Interviewer: This site on the toxin CcdB from Myxococcota mixes charged and glycine-containing loops with nonpolar side chains. How does a nanobody pair with those charges while covering the greasy surface beside them?

The target sequence is: MAQFDVYKNVRGGKFSLLLDVQTDLLARLATRVVVPMATVKQYGATPISRLNPIFKIQGARYVLVFQELAAIEANGLGEQVGTLAAHRAELVAALDLLLTGI

The starting nanobody is: QVQLQESGGGLVQSGGSLRLSCAASRNISSFDTMGWYRQAPGNQRELVASIDFKGRAKYVDSVKGRFTISRDIAENTVYLQMNSLNPEDTAVYYCKGTYKGLTRILNYWGKGTQVTVSS

This is the structural model for those sequences.
Amino acid sequence: MAQFDVYKNVRGGKFSLLLDVQTDLLARLATRVVVPMATVKQYGATPISRLNPIFKIQGARYVLVFQELAAIEANGLGEQVGTLAAHRAELVAALDLLLTGI
Amino acid sequence: QVQLQESGGGLVQSGGSLRLSCAASRNISSFDTMGWYRQAPGNQRELVASIDFKGRAKYVDSVKGRFTISRDIAENTVYLQMNSLNPEDTAVYYCKGTYKGLTRILNYWGKGTQVTVSS
Repeated sequence: MAQFDVYKNVRGGKFSLLLDVQTDLLARLATRVVVPMATVKQYGATPISRLNPIFKIQGARYVLVFQELAAIEANGLGEQVGTLAAHRAELVAALDLLLTGI
Repeated sequence: QVQLQESGGGLVQSGGSLRLSCAASRNISSFDTMGWYRQAPGNQRELVASIDFKGRAKYVDSVKGRFTISRDIAENTVYLQMNSLNPEDTAVYYCKGTYKGLTRILNYWGKGTQVTVSS
């Protein structure tokens, strides 16, 4: 379990994947802060620039819905399906926009 | 604040048709489920039809084959096409939207629109 790993959402629904955005320094906490991910088709709305980046995971395009992040219990994270660590700059930019406005 | 506004109700003769609309103030694609409920005088509010985020519809048995739920994501509107109406369909019809976030479930209701079916 590392920062920016992508997991299946055990609860299912339109947010089928979860992005773990919690720092590895806090890996022992019982919760993880996650950003929900929905396919572009199922999200349906126009993604907000910088806040809702889109990445391909296992052949499907997913919108990262940063404005809907939440802390969840670690048992809500299912099987790991990938990582977005290579896109750290874009992910941090979305968090910066959400939390600080710059 | 999500707001839902129903329209298209009114008086119609038995056997007639009406199309109800539910306009949302926000993108309806963000709802996990949208649906129509109805309440006749002296009865509990009951589900009529629902449509989920994948576009899959469900209906109560009494309206199957007569009613069709649909949505127009571009117009942020959910529809209920009501055909072959009979007096037992007389009720106030309510639009409902359900948003399922990571940690919470939120339900939004419209104020309702009256449908009256005369013989």

Designer: We can examine that mutant by mutant, comparing each with the parent sequence, meaning the best design so far. All structures and effects come from comparing computationally predicted interfaces, not from measurement. Numbering is sequential along each chain and follows no antibody scheme.

Interviewer: What does Phe53Met do in the binder's CDR2?

Designer: Phe53 rests against target Gly13, Lys14 and Gln42. The mutation is predicted to destabilize the complex. No reliable pose emerges, but a flexible chain may be a poor substitute for a flat ring.

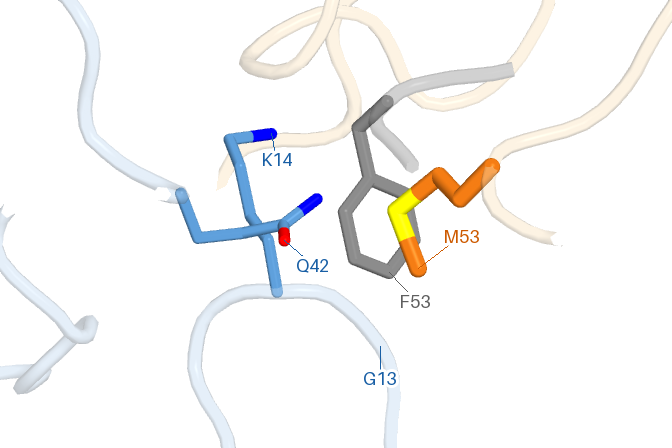
Phe53Met is shown with the old side chain gray, the new one orange, and target Gly13, Lys14 and Gln42 blue. Only one of the repeated predictions is pictured each time, with dashes for its possible hydrogen bonds; a bond that most other predictions lack is treated as absent in the text.

Interviewer: And Gly101Pro, in CDR3?

Designer: The glycine backbone hydrogen-bonds to target Arg11. Predicted binding is reduced. The mutant's placement is uncertain, though proline may restrict the backbone shape that bond needs.

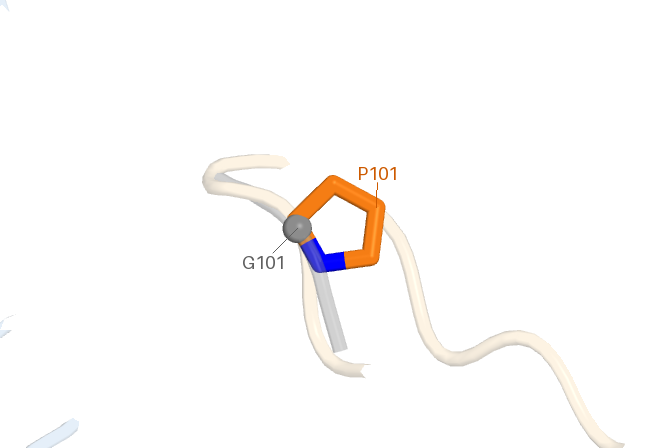
Gly101Pro is shown with no target residue near enough to draw.

Interviewer: What about Phe53Asn+Tyr99Arg?

Designer: Phe53 covers target Gly13, Lys14 and Gln42, while Tyr99 in CDR3 lies against target Lys14 and hydrogen-bonds to Glu68. Together the mutations reduce predicted binding. There is no trustworthy pose, and their effects cannot be separated.

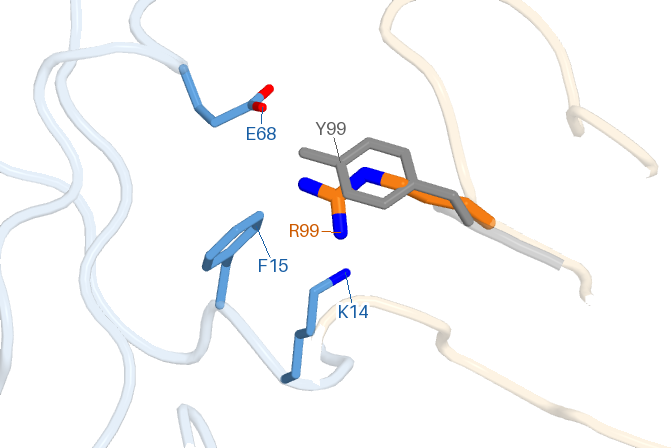
Tyr99Arg is overlaid on the parent pose beside target Lys14, Phe15 and Glu68.

Interviewer: How does Gly101Phe fare?

Designer: It replaces the same glycine that bonds to target Arg11, and is predicted to destabilize the complex. Its contacts are unresolved. Taken with proline, it suggests this position needs glycine's small size or flexibility.

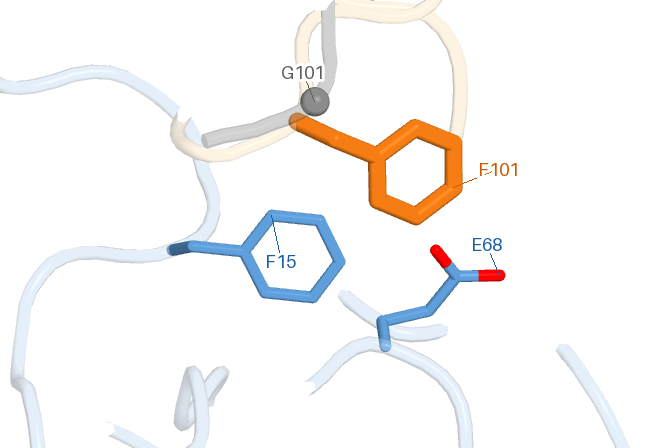
Gly101Phe appears with target Phe15 and Glu68.

Interviewer: And Asp32Glu, in CDR1?

Designer: Asp32 sits against target Lys14 and forms a salt bridge with it. Predicted binding is reduced, with no dependable pose. Since the charge is preserved, side-chain length probably matters.

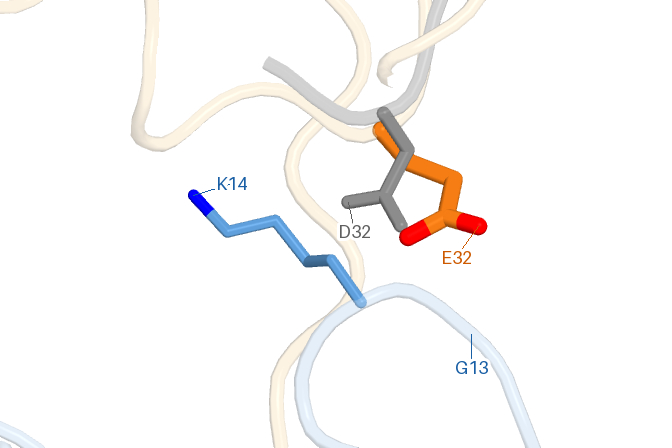
Asp32Glu appears with target Gly13 and Lys14.

Interviewer: What happens with Asp32Gly+Tyr99Arg?

Designer: Both original residues contact target Lys14, and Tyr99 also bonds to target Glu68. The pair is predicted to destabilize the complex. The geometry is uncertain, but removing an acid and adding a positive charge near lysine could both contribute.

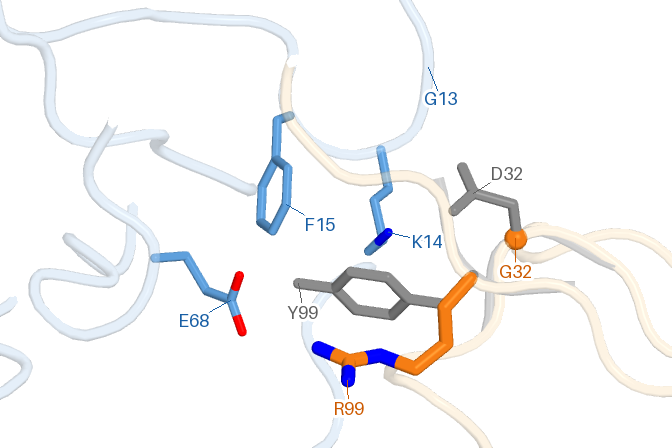
Asp32Gly+Tyr99Arg is overlaid on the parent pose beside target Gly13, Lys14, Phe15 and Glu68.

Interviewer: What about Ser30Pro, in CDR1?

Designer: Ser30 hydrogen-bonds through its backbone to target Lys14. Predicted binding is greatly improved, and this becomes the parent sequence. Pro30 nestles against target Tyr43 and Ala45. Binder Lys100 gains a hydrogen bond to the target's Arg11 backbone and binder Leu102 reaches target Leu69, while binder Ser29 loses its bond to the target's Tyr43 backbone. The ring probably supplies nonpolar contact while stiffening the loop.

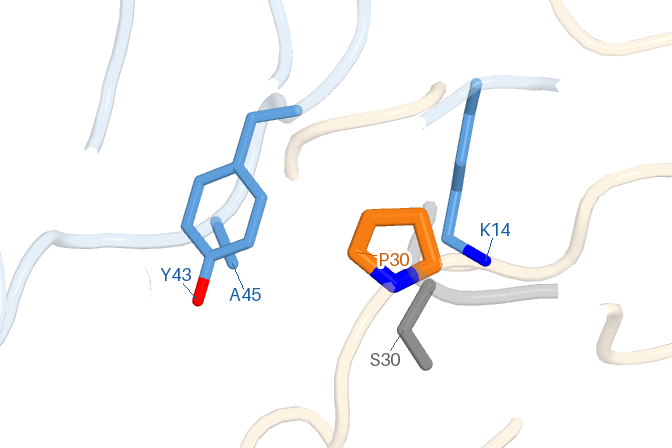
Ser30Pro appears with target Lys14, Tyr43 and Ala45.

Interviewer: How does Phe53Thr+Tyr99Leu compare?

Designer: It replaces two aromatic rings that lie against target Lys14, and is predicted to destabilize the complex strongly. No reliable pose results. Lost packing around the lysine is plausible, though neither mutation can be singled out.

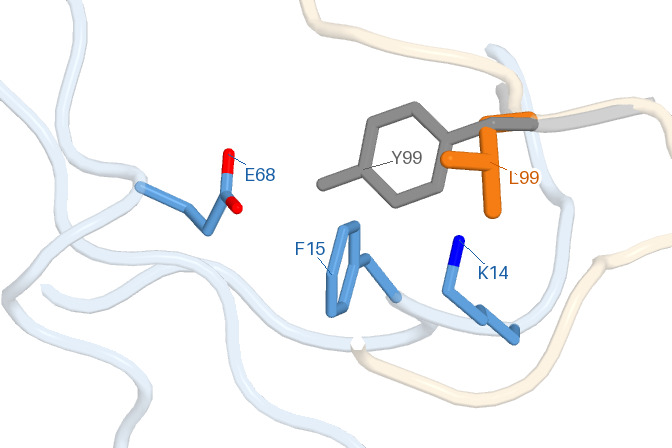
Tyr99Leu is overlaid on the parent pose beside target Lys14, Phe15 and Glu68.

Interviewer: And Tyr99Val alone?

Designer: Tyr99 contacts both Lys14 and Glu68 on the target. With valine, predicted binding is reduced. It only grazes Lys14 and loses the Glu68 hydrogen bond, suggesting that reach and polarity count here.

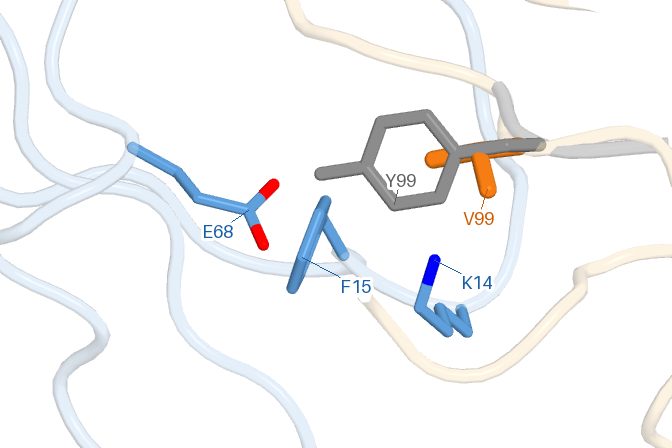
Tyr99Val appears with target Lys14, Phe15 and Glu68.

Interviewer: What does Pro30Arg do?

Designer: Pro30 leans on target Tyr43 and Ala45. Predicted binding is sharply reduced. The mutant cannot be placed with confidence, but it may suffer from losing the ring and bringing positive charge near target Lys14.

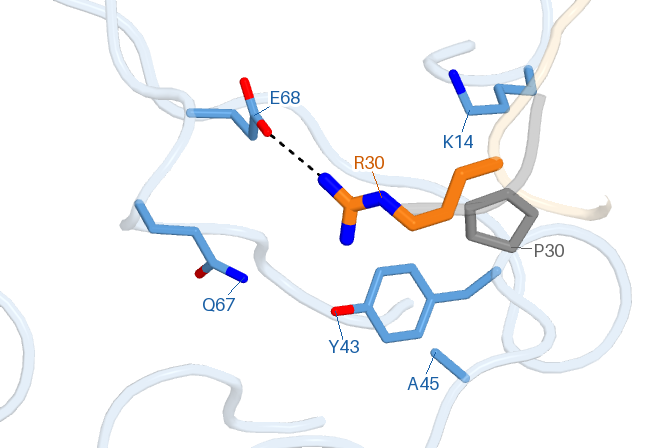
Pro30Arg appears with target Lys14, Tyr43, Ala45, Gln67 and Glu68.

Interviewer: And Pro30Ile?

Designer: This also replaces the ring touching target Tyr43 and Ala45, and is predicted to destabilize the complex. Ile30 lacks that packing and makes a backbone hydrogen bond to target Lys14, as serine does. Binder Ser29 regains its bond to the target's Tyr43 backbone, while binder Asp32 loses its packing against Lys14. Being nonpolar is apparently not enough without proline's shape.

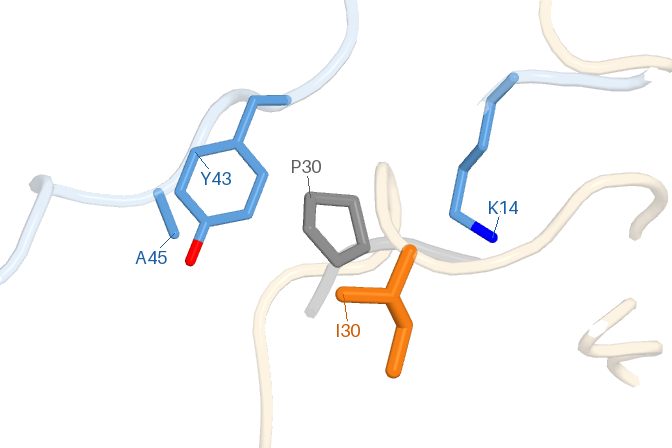
Pro30Ile appears with target Lys14, Tyr43 and Ala45.

Interviewer: What about Asp32Tyr?

Designer: In this parent sequence, Asp32 holds target Lys14 through packing, a salt bridge and a hydrogen bond to the lysine's backbone. A large reduction in predicted binding follows, leaving no credible pose. A bulky neutral ring presumably cannot reproduce that close, charged fit.

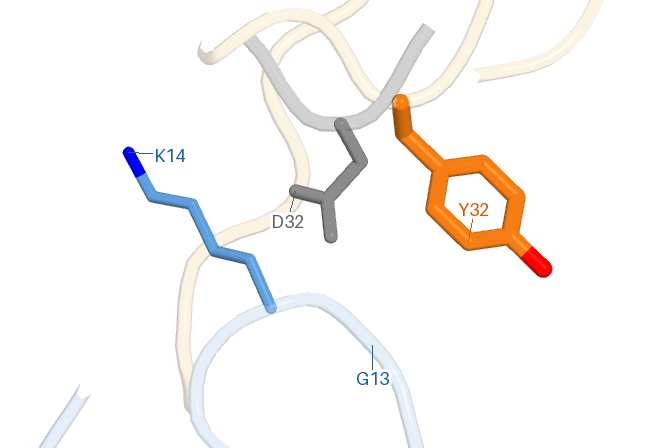
Asp32Tyr appears with target Gly13 and Lys14.

Interviewer: How does Tyr99His+Leu106Arg fare?

Designer: Tyr99 touches target Lys14 and Glu68, whereas Leu106, also in CDR3, has no lasting target contact. The pair is predicted to stabilize the complex, and both mutations enter the parent sequence. His99 hydrogen-bonds to target Lys14 and Glu68 and rests against Phe15, and binder Ser29 gains a bond to Glu68. Arg106 makes no consistent contact either. Histidine's compact polar ring is the likely explanation, but no mutant isolates it.

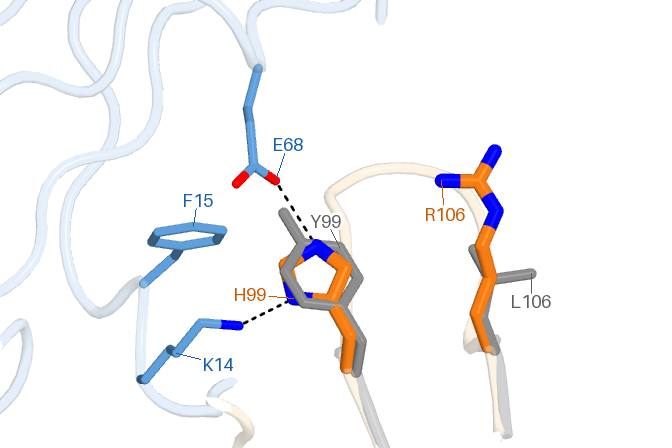
Tyr99His+Leu106Arg appears with target Lys14, Phe15 and Glu68.

Interviewer: And Leu102Val, in CDR3?

Designer: Leu102 lies across target Val34, Pro36, Leu69 and Ala70. Predicted binding is improved, so valine is carried forward. It keeps the Pro36 and Ala70 contacts and makes a backbone hydrogen bond to target Arg11. The shorter side chain may let the loop settle into that bond, offsetting the lost packing.

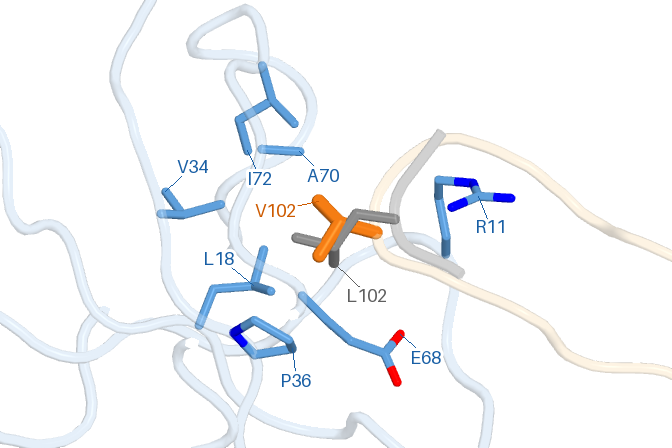
Leu102Val appears with target residues including Arg11, Val34, Pro36 and Ala70.

Interviewer: What happens with Pro30Lys?

Designer: Pro30 now combines its packing against target Tyr43 and Ala45 with a backbone hydrogen bond to Lys14. The mutation is predicted to destabilize the complex severely. Lys30 merely brushes target Lys14 and Tyr43. Binder Asp32 loses its salt bridge and His99 its bond to that lysine, while binder Ser29 trades target Glu68 for bonds to Lys14 and Tyr43. A looser loop and charge repulsion could both disturb this network.

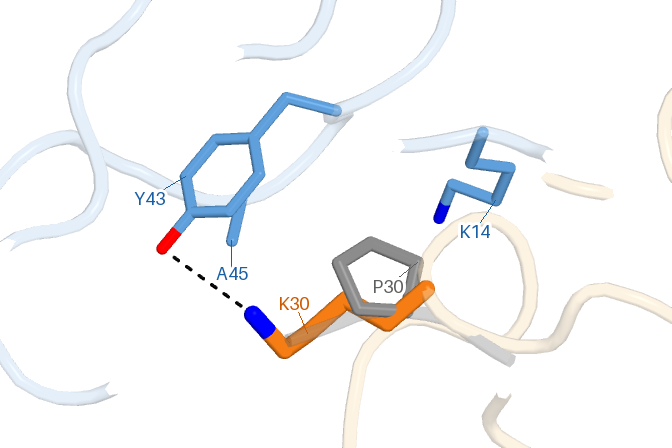
Pro30Lys appears with target Lys14, Tyr43 and Ala45.

Interviewer: What about Ser29Asn+Arg104Asn?

Designer: Ser29 in CDR1 hydrogen-bonds to target Glu68, and Arg104 in CDR3 hardly reaches target Arg11. Predicted binding is reduced. Asn29 bonds to target Tyr43 and Glu68 and presses against the latter, while Asn104 stays marginal. These contacts do not explain the decline, and either mutation could be responsible.

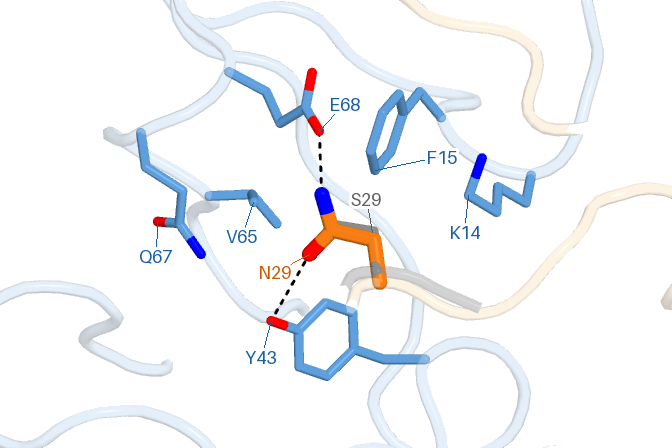
Ser29Asn appears with target residues including Lys14, Tyr43 and Glu68.

Interviewer: And Phe53Gln?

Designer: Phe53 still covers target Gly13, Lys14 and Gln42. Glutamine greatly reduces predicted binding. It hydrogen-bonds to Gln42 but gives up the ring's packing. Binder Ser29 shifts from target Glu68 to Tyr43, and binder Pro30 and Asp32 lose packing against target Ala45 and Lys14, respectively. As with methionine, the missing flat ring seems to matter, perhaps because it also steadies CDR1 against the target.

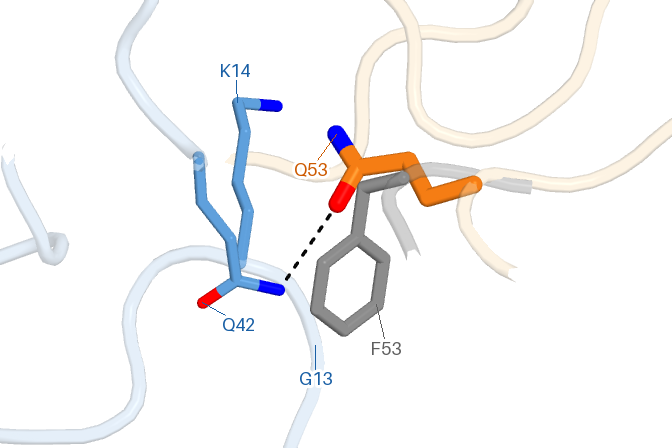
Phe53Gln appears with target Gly13, Lys14 and Gln42.

Interviewer: Which design comes out best overall?

Designer: The one carrying Ser30Pro+Tyr99His+Leu102Val+Leu106Arg. Its predicted binding is greatly improved over the start, and its interface is modelled with confidence.

Its sequence is: QVQLQESGGGLVQSGGSLRLSCAASRNISPFDTMGWYRQAPGNQRELVASIDFKGRAKYVDSVKGRFTISRDIAENTVYLQMNSLNPEDTAVYYCKGTHKGVTRIRNYWGKGTQVTVSS

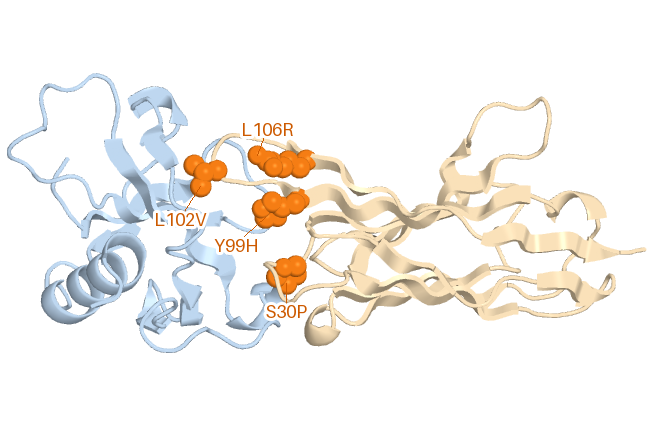
The whole final complex is shown with the target pale blue, the binder pale orange and the side chains that differ from the start as orange spheres.

Interviewer: So what does this target want from a binder?

Designer: The predictions favor surrounding target Lys14 with a short acid at binder position 32, a phenyl ring at 53, and a polar ring at 99 that also reaches target Glu68. Histidine does best there, though it appears only alongside Arg106. They also favor proline at 30 against target Tyr43 and Ala45. In CDR3, they favor glycine at 101 and a compact valine at 102 against target Pro36 and Ala70, with binder Lys100 and the Val102 backbone holding target Arg11.

They argue against positive side chains at 30, longer or neutral replacements at 32, nonaromatic residues at 53 or 99, and bulk or rigidity at 101.